The surface this binder covers is built mostly from loops, with a few strand residues at its edges, and it mixes greasy patches with polar and charged ones. It belongs to the head-tail adaptor protein from Micrococcaceae, a family of proteins that help join the head and tail of a phage particle. The chain used here, which may be one domain of the protein, reads: MTDALHQVMVTAHVPTGATTPAPDGTPTKTRTRIDWGPCNFQPASSTEDRAGKHTVTGEYFISGPLDPRITAGSIITVAGNTYKVKAEPKHFASGILDHTEVNLLQQKG

The binder is a nanobody, a single antibody domain that makes most of its contacts through three loops, CDR1, CDR2 and CDR3. Residues in both chains are numbered sequentially, not by an antibody scheme. The first parent sequence was: QVQLQESGGGLVQAGGSLRLSCAVSGISVSDLFLYWYRQAPGKQRELVAIILLDGTTIYADSAKGRFTISRDNTKNTVYLQMDNLKPEDTAVYYCNALDLHKRYWGQGTQVTVSS

The predicted pose of the binder on its target:
């Protein structure tokens, strides 16, 4: 899945701030499922090919409605594929065109 | 049951200050994303400020440098300190809270800034 998707609803698994013990006793971070969208989703490489160079595949960019629940610990599902949030999301509060921008790295299913 | 109750609105001269309060019951403000919105007559509701779970604040361009969102976990209350008020700040101000799944709204408080 490398093509851009526009106006798509996605699922985010966002950290709750809590942990539960794994069977070995180590703390496991908990996530909860939320819906996020409509979003615009696109490959990151489309922004870096002006000089004929290509970026590493599997990196994506997504923007959607301002949602501060989306954090660096989140996992995003877009059209059946799973993505790890690569860096701290950016939240923009312009007053009217509020949005959240996220860099993603695709994970193997 | 979660409830949000705004207070502190009123009539103020341009250049003056007001502090809005939003008392929250039924849930701790430390577990919420907290927002102030405003809506002027004939205009769409607009975001003014957010305070995130970790205390990070985000401001709309119209509010930057003049407004400060804060919270007091012991009083379970969120505040909007508004300084250097201008007539264009006249609006109904709404407190809004988001837990991980549900959004809650207050009833609003009127702020009127006269020249």
């Amino acid at each position: 899945m490398t093509d851009a998707l526009h106006q798509v609803m996605v699922t985010a698994h966002v950290p709750t701030g809590a942990t539960t013990p794994a069977p070995d006793g180590t703390p496991t971070k908990t996530r909860t499922r939320i819906d996020w969208g409509p979003c615009n989703f696109q490959p990151a490489s489309s922004t870096e090919d002006r000089a004929g160079k290509h970026t590493v595949t599997g990196e994506y960019f997504i923007s959607g409605p301002l949602d501060p629940r989306i954090t660096a610990g989140s996992i995003i599902t877009v059209a059946g594929n799973t993505y790890k949030v690569k860096a701290e999301p950016k939240h923009f509060a312009s007053g009217i065109l509020d949005h959240t921008e996220v860099n993603l790295l695709q994970q193997k299913g | 049951q979660v409830q949000l109750q705004e207070s502190g609105g009123g009539l103020v001269q341009a250049g003056g200050s007001l502090r809005l309060s939003c008392a929250v019951s039924g849930i701790s403000v430390s577990d919420l994303f907290l927002y102030w919105y405003r809506q002027a007559p004939g205009k769409q509701r607009e975001l003014v400020a957010i305070i995130l779970l970790d205390g990070t604040t985000i401001y709309a361009d119209s509010a930057k440098g003049r407004f400060t969102i804060s919270r007091d976990n012991t009083k379970n209350t969120v505040y909007l300190q508004m300084d250097n008020l201008k007539p264009e700040d006249t609006a109904v101000y709404y407190c809004n809270a988001l837990d991980l799944h549900k959004r809650y709204w207050g009833q609003g408080t009127q702020v009127t800034v006269s020249s």

Nothing here was tested at the bench: the structures are models, and every effect on binding is a computed prediction.

In the modelled starting complex, the target's P68 and R69 lay at the center of the contact. The binder's F33 and Y35 in CDR1 and L52 in CDR2 all rested on P68, while F33 also touched R69. From CDR3, L98 and L100 covered R69, L100 reached T16 and T32, and H101 hydrogen-bonded to T32. Around this core, the binder's I50 met L66, I58 met H91, and the framework residues E46 and L47 touched the stretch from A93 to D98. Each mutant below was compared with the parent sequence of its moment, which changed only when a mutant was predicted to bind better.

The first mutant carried L to D at position 98, in CDR3. Its predicted binding strength seemed lower than the parent's. L98 had lain against the target's R69, an apolar side chain beside the long arm of an arginine. Aspartate could in principle pair with that positive charge, but the model did not settle on a reliable placement for it. A likely reason for the loss is that the apolar contact was given up without a dependable charge pair in return. The parent sequence was unchanged.

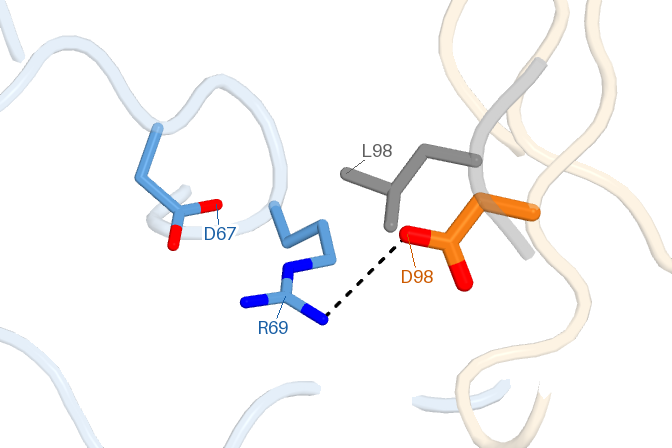
L to D at position 98 of the binder, with the old side chain in gray, the new one in orange, and the target's D67 and R69 in blue. Dashes in these pictures mark polar contacts in a single prediction; the text goes by what most predictions agree on, which may be fewer bonds.

The next replacement was F to E at position 33, in CDR1. By prediction, it appeared to compromise binding severely. F33 had rested on the target's P68 and R69, and the model gave no trustworthy position for the glutamate. R69 might seem to invite a negative charge, but P68 offers it nothing, and the cost of burying a charge beside proline probably outweighed any attraction. F33 stayed.

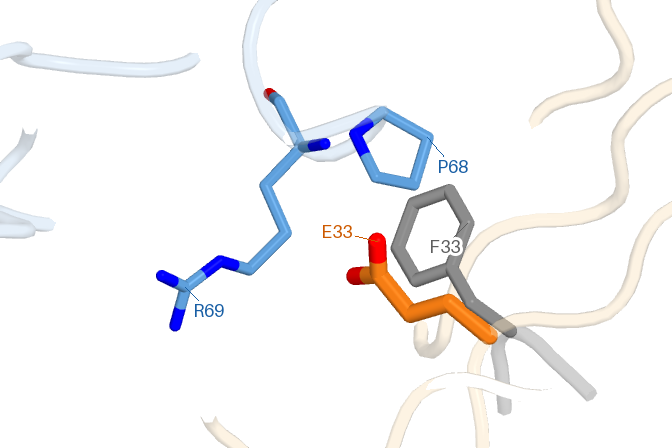
F to E at position 33 of the binder, near the target's P68 and R69.

Y to W at position 35, also in CDR1, was then modelled, and it appeared to impair binding to the target by a wide margin. Y35 had sat against P68. Tryptophan is also aromatic, but it is larger and lacks tyrosine's hydroxyl group, and its placement could not be trusted. Its extra bulk may have been too much for the space, although the contacts alone do not prove this. Y35 was kept.

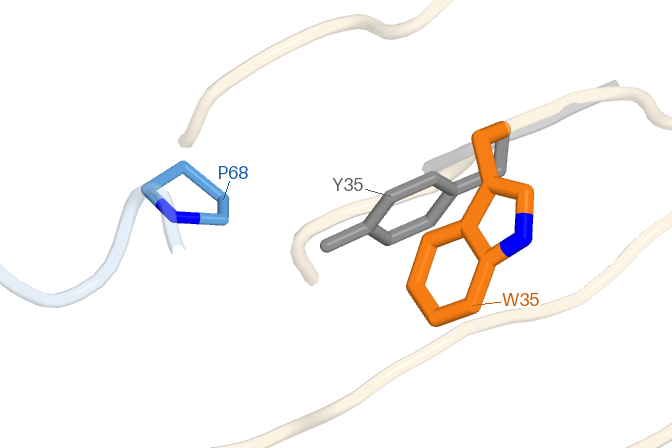
Y to W at position 35, laid onto the earlier design's pose, beside the target's P68.

The following mutant combined three replacements: L to M at position 52, L to M at position 53, and L to D at position 98. The predicted binding outlook for the trio was positive, a plain gain. In CDR2, M52 kept the contact with P68 that L52 had made, and M53 just grazed T16, where L53 had made no steady contact. In CDR3, D98 now formed a salt bridge with R69. The binder's I50 also reached P68, and D61 gained a backbone-to-backbone hydrogen bond with A93. Against this, L100 lost its backbone hydrogen bond to R69, and H101 lost its contacts with T32. The new charge pair plausibly helped, but the same aspartate had been unfavorable on its own, so its value seems to depend on its surroundings, and the credit cannot be divided among the three. All three were carried into the new parent sequence.

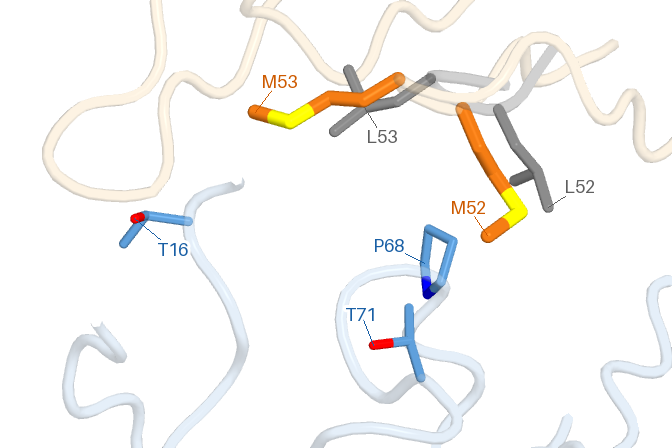
L to M at positions 52 and 53, near the target's T16, P68 and T71.

D to E at position 98 came next. Modeling suggested that, with this replacement, the binder lost a great deal of its affinity for the target. D98 had been paired with R69, and glutamate carries the same charge on a side chain one carbon longer. No reliable position emerged for it. Charge alone therefore does not seem to be enough here, and the longer reach may have suited the site poorly. D98 remained.

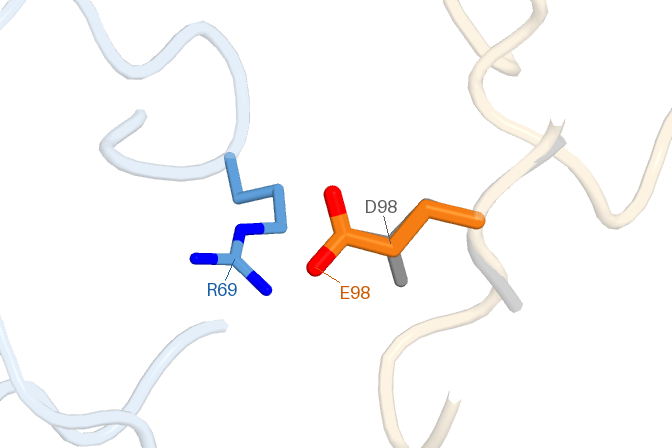
D to E at position 98, laid onto the earlier design's pose, beside the target's R69.

Another triple mutant joined Y to V at position 35, Y to L at position 59 and L to D at position 100. It was predicted to engage the target far less strongly than the parent sequence did. Y35 had rested on P68, Y59 in CDR2 had made only slight contact with A93, and L100 had covered T16, T32 and R69. None of the three new side chains was placed with confidence. The trio removed an aromatic ring from position 35 and put a charge where a broad apolar contact had been, and either could plausibly be costly, but the combination does not show which mattered most. None was kept.

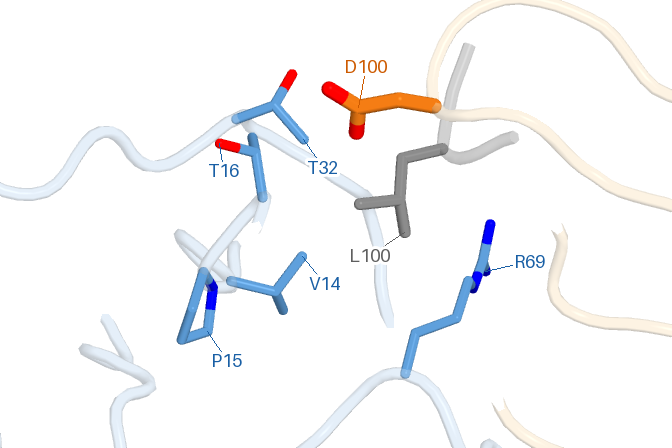
L to D at position 100, laid onto the earlier design's pose, among the target's V14, P15, T16, T32 and R69.

At position 52, M to N was then examined. Its predicted binding strength seemed much lower than the parent's. M52 had lain firmly against P68, whereas N52 only skimmed it. Asparagine is shorter and polar, so it probably offered proline a poorer partner than methionine's long, apolar chain. M52 stayed in the parent sequence.

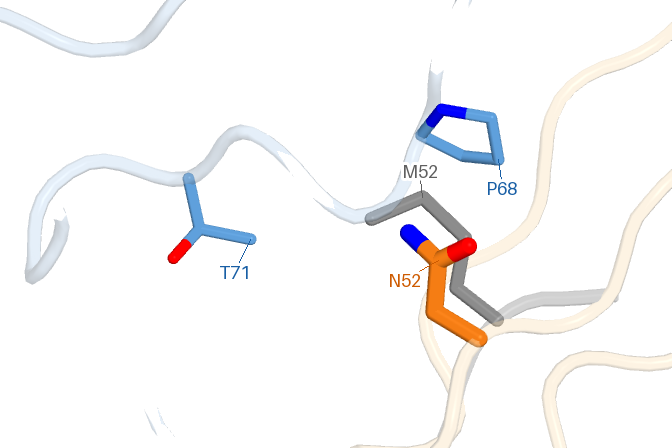
M to N at position 52, near the target's P68 and T71.

The next mutant returned position 98 from D to L while keeping both methionines. On prediction, this appeared to compromise binding, to a plain rather than a large degree. The salt bridge with R69 gave way to an apolar contact with the same residue. Hydrogen bonds from L100's backbone to R69 and from H101 to T32 reappeared, while the one between D61 and A93 disappeared. The loss of the charge pair may have outweighed the recovered bonds. With the methionines present, then, aspartate was favored over leucine, the reverse of the preference seen in the starting sequence. D98 was retained.

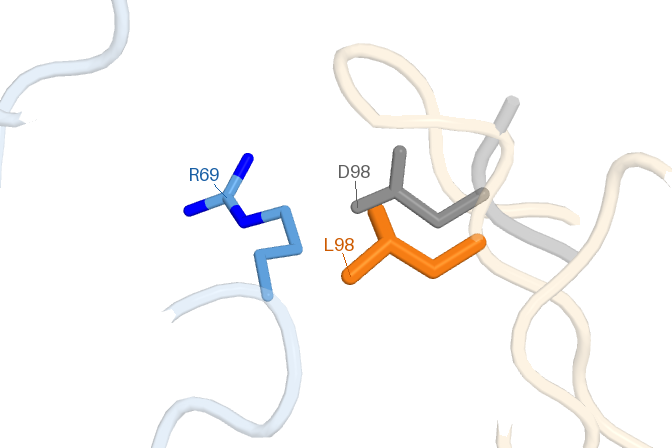
D to L at position 98, beside the target's R69.

H to F at position 101, in CDR3, was modelled next, and it appeared to leave binding to the target essentially unaffected. H101 had only brushed T32 in this parent, and F101 covered it more fully. The larger contact brought no predicted gain, perhaps because a threonine offers an aromatic ring only a small apolar surface. H101 was kept.

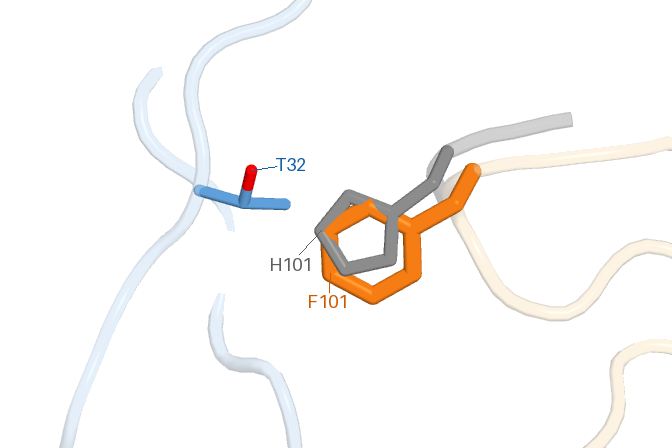
H to F at position 101, beside the target's T32.

The replacement of F with V at position 33 followed. Its predicted binding outlook was positive, again a plain gain. V33 still touched both P68 and R69, so the smaller side chain preserved the apolar contact. Elsewhere, M52 reached H91 and M53 settled against T16. There were costs too: D98 lost its salt bridge with R69, D61 lost its bond to A93, and D54 in CDR2 now lay close to the target's E88, which carries the same negative charge. Valine's smaller size may have let the neighboring loops sit closer, though the contacts do not settle the matter. V33 joined the parent sequence.

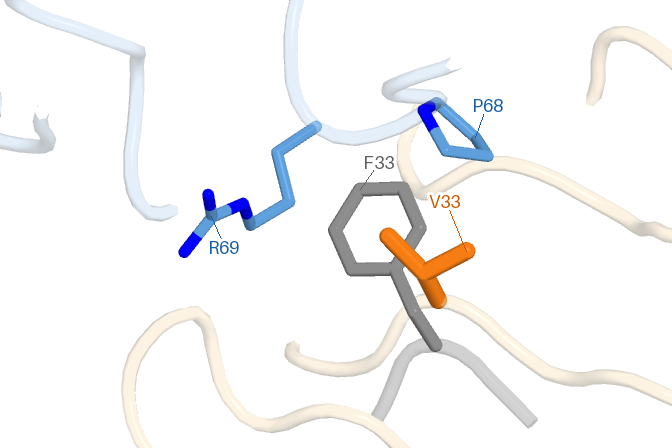
F to V at position 33, beside the target's P68 and R69.

Position 35 was revisited with Y to M. Modeling suggested that the binder lost much of its affinity for the target. The tyrosine had again been resting on P68, and the methionine found no dependable place. Methionine is apolar and flexible but has neither ring nor hydroxyl, so greasiness by itself probably does not replace what tyrosine supplies. Y35 remained.

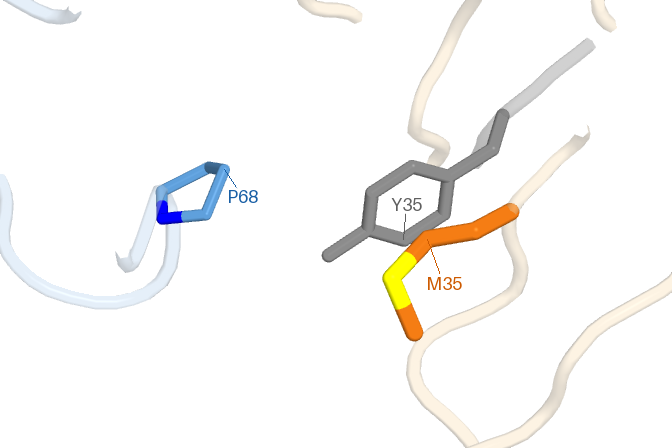
Y to M at position 35, beside the target's P68.

Three replacements were then made together: D to S at position 31, M to V at position 52 and T to K at position 56. This mutant was predicted to engage the target less strongly than the parent sequence did. D31 had made a faint contact with T16, which S31 lost. V52 kept P68 but no longer reached H91, as might be expected of a shorter side chain. K56, by contrast, gained a salt bridge with E88, where T56 had made no steady contact. The new charge pair evidently did not rescue the trio, but the separate contributions cannot be told apart. The parent sequence did not change.

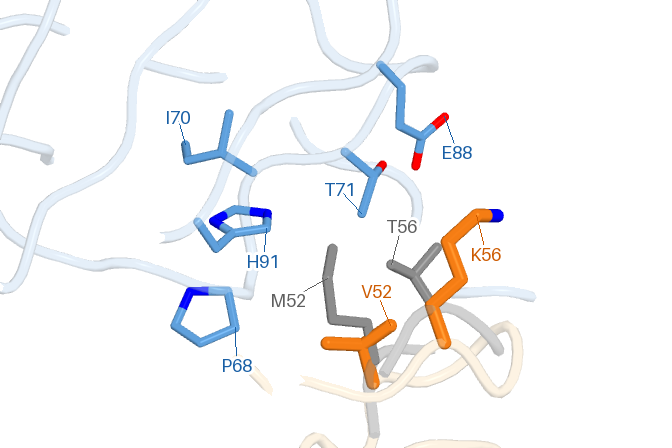
M to V at position 52 and T to K at position 56, near the target's P68, I70, T71, E88 and H91.

T to F at position 56 was tried alone. Its predicted binding strength seemed far lower than the parent's. T56 had no steady partner on the target, so no contact was there to lose, and the phenylalanine could not be placed reliably. A large aromatic group near the charged E88 may simply have been hard to accommodate. T56 stayed.

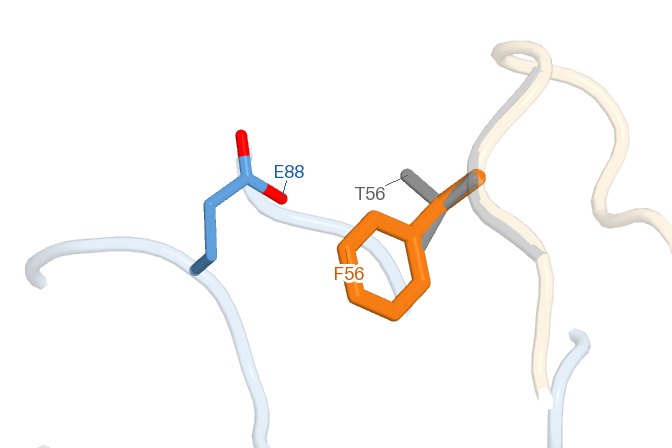
T to F at position 56, laid onto the earlier design's pose, near the target's E88.

Two positions earlier in the same loop, D was replaced by T at position 54. By prediction, this appeared to boost binding, a plain improvement. D54 had faced E88 with a like charge, and T54 instead rested on T71. Removing the repulsion while adding a small contact is a reasonable explanation. T54 was carried forward.

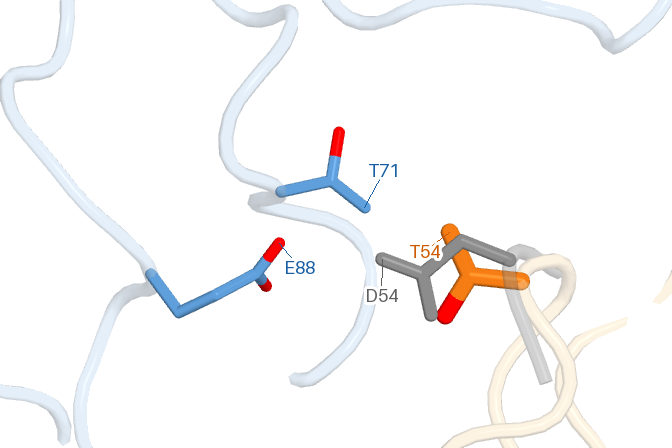
D to T at position 54, near the target's T71 and E88.

L to M at position 100 was modelled in this new parent, and it appeared to impair binding to the target severely. L100 had been touching V14, T16, T32 and R69, with its backbone hydrogen-bonded to R69. The methionine had no trustworthy placement. The two residues are similarly apolar, so the difference more likely lies in shape, leucine being branched and compact and methionine long and flexible. L100 was kept.

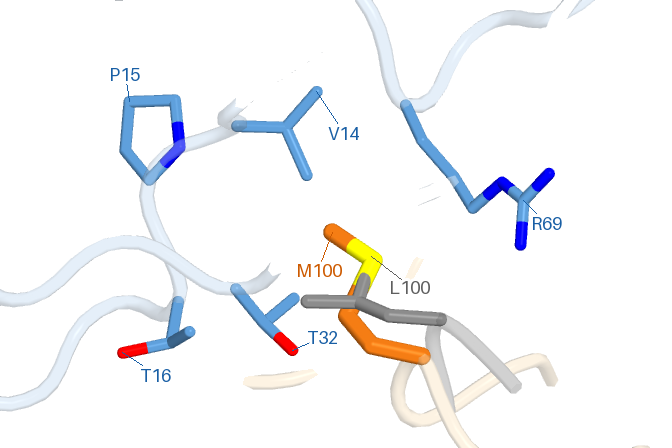
L to M at position 100, among the target's V14, P15, T16, T32 and R69.

V to Q at position 33 came next, and its predicted binding outlook was strongly negative. V33 had lain against P68 and R69, while the model was unsure where the glutamine belonged. Glutamine is longer and polar, and it probably made a poor neighbor for proline, much as the charged glutamate had earlier. V33 stayed.

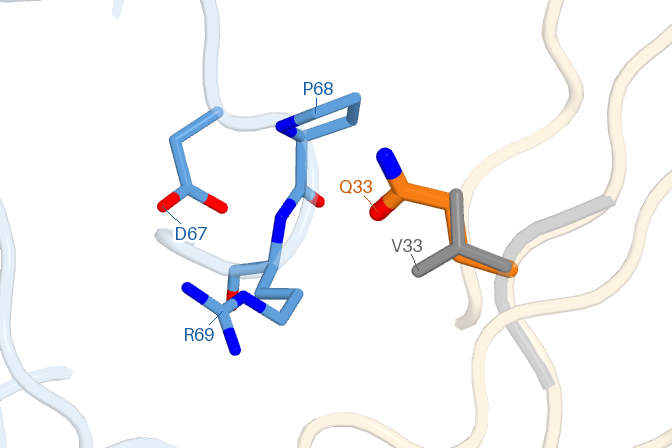
V to Q at position 33, laid onto the earlier design's pose, near the target's D67, P68 and R69.

The next mutant combined D to E at position 31, Y to R at position 35 and D to L at position 98. Modeling suggested that the binder lost a large part of its affinity for the target. D31 had barely met T16, Y35 had rested on P68, and D98 had touched R69, but none of the replacements was placed with confidence. Arginine at position 35 would bring a positive charge near R69, which is a plausible source of trouble, though the trio does not isolate it. All three were dropped.

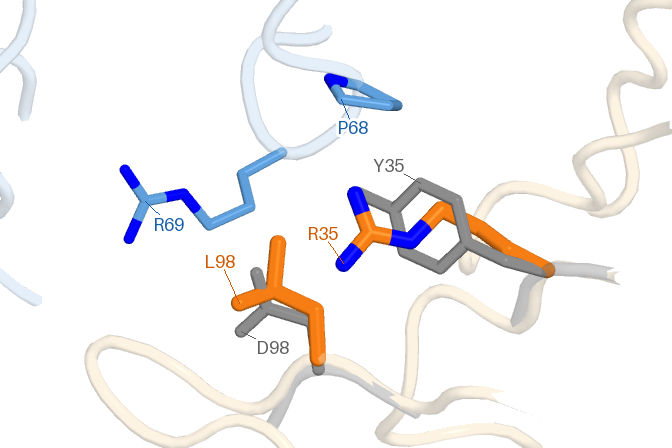
Y to R at position 35 and D to L at position 98, laid onto the earlier design's pose, beside the target's P68 and R69.

L to W at position 100 was then examined alone. This mutant was predicted to engage the target far less strongly than the parent sequence did. The leucine's contacts with V14, T16, T32 and R69 were replaced by no dependable arrangement. Tryptophan is apolar enough but much larger, and it was probably too bulky for a spot that leucine filled. L100 remained.

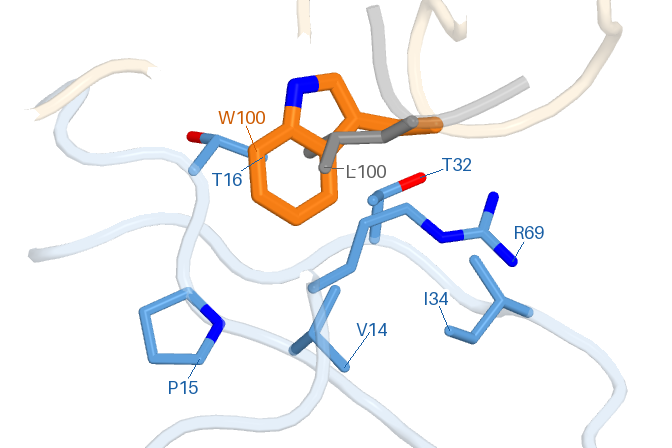
L to W at position 100, among the target's V14, P15, T16, T32, I34 and R69.

A further triple mutant joined V to Y at position 33, M to N at position 52 and L to P at position 100. Its predicted binding strength seemed far lower than the parent's. V33 had covered P68 and R69, M52 had touched P68 and H91, and L100 had made its wide set of contacts, yet none of the new residues had a reliable position. Proline also lacks the backbone N–H that other residues have and is rigid, which may have disturbed CDR3, but the shares of the three cannot be separated. The parent sequence stood.

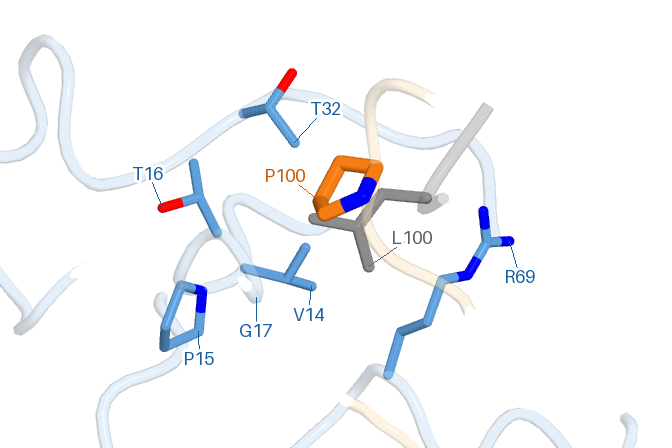
L to P at position 100, among the target's V14, P15, T16, G17, T32 and R69.

The best design overall was therefore the parent sequence reached with D to T at position 54. It differs from the starting nanobody by F to V at 33, L to M at 52 and 53, D to T at 54, and L to D at 98, and it was predicted to bind far better than the start, through an interface modelled with moderate confidence: QVQLQESGGGLVQAGGSLRLSCAVSGISVSDLVLYWYRQAPGKQRELVAIIMMTGTTIYADSAKGRFTISRDNTKNTVYLQMDNLKPEDTAVYYCNADDLHKRYWGQGTQVTVSS

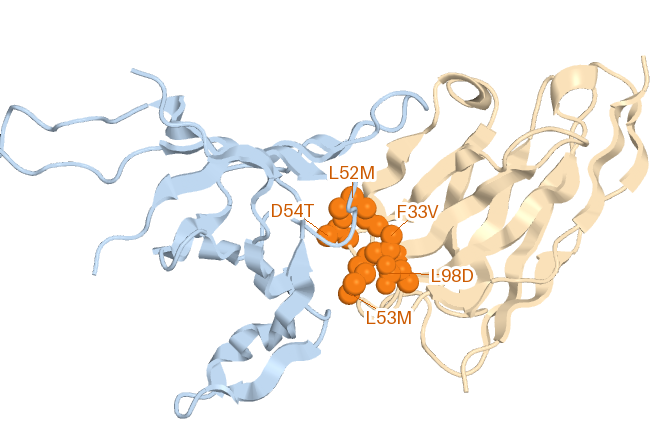
The whole final complex, with the target in pale blue, the binder in pale orange, and the side chains that differ from the start as orange spheres.

Taken together, the predictions favor a binder that covers the target's P68 and R69 with closely fitted, mostly apolar side chains. Position 100 appears to carry the most contacts, and it favored leucine: methionine and tryptophan each failed alone, and aspartate and proline failed in combinations. Position 35 favored tyrosine over tryptophan and methionine, and mutants with valine or arginine there fared no better, though those came with other changes. Position 33 favored a compact apolar residue, with valine ahead of phenylalanine, while glutamate and glutamine were strongly disfavored.

In CDR2, position 52 favored a long apolar side chain that could reach P68 and H91. Asparagine was a poor substitute, and valine was tested only in a losing trio. Methionine at position 53 touches T16, but its own value was never isolated. Near E88, the predictions favored removing the negative charge at position 54 and leaving the small threonine at position 56, since phenylalanine there was costly and lysine's salt bridge did not rescue its trio.

Position 98 teaches caution. Aspartate was unfavorable in the starting sequence but favored over leucine once both methionines were present, and glutamate was much worse despite its identical charge. A replacement's value can depend on its neighbors, so it is worth testing again when they change. Position 101 seems more tolerant, with histidine and phenylalanine predicted to be about equal. The things to avoid are polar or charged groups against P68, added bulk at positions 35 and 100, and negative charge facing E88.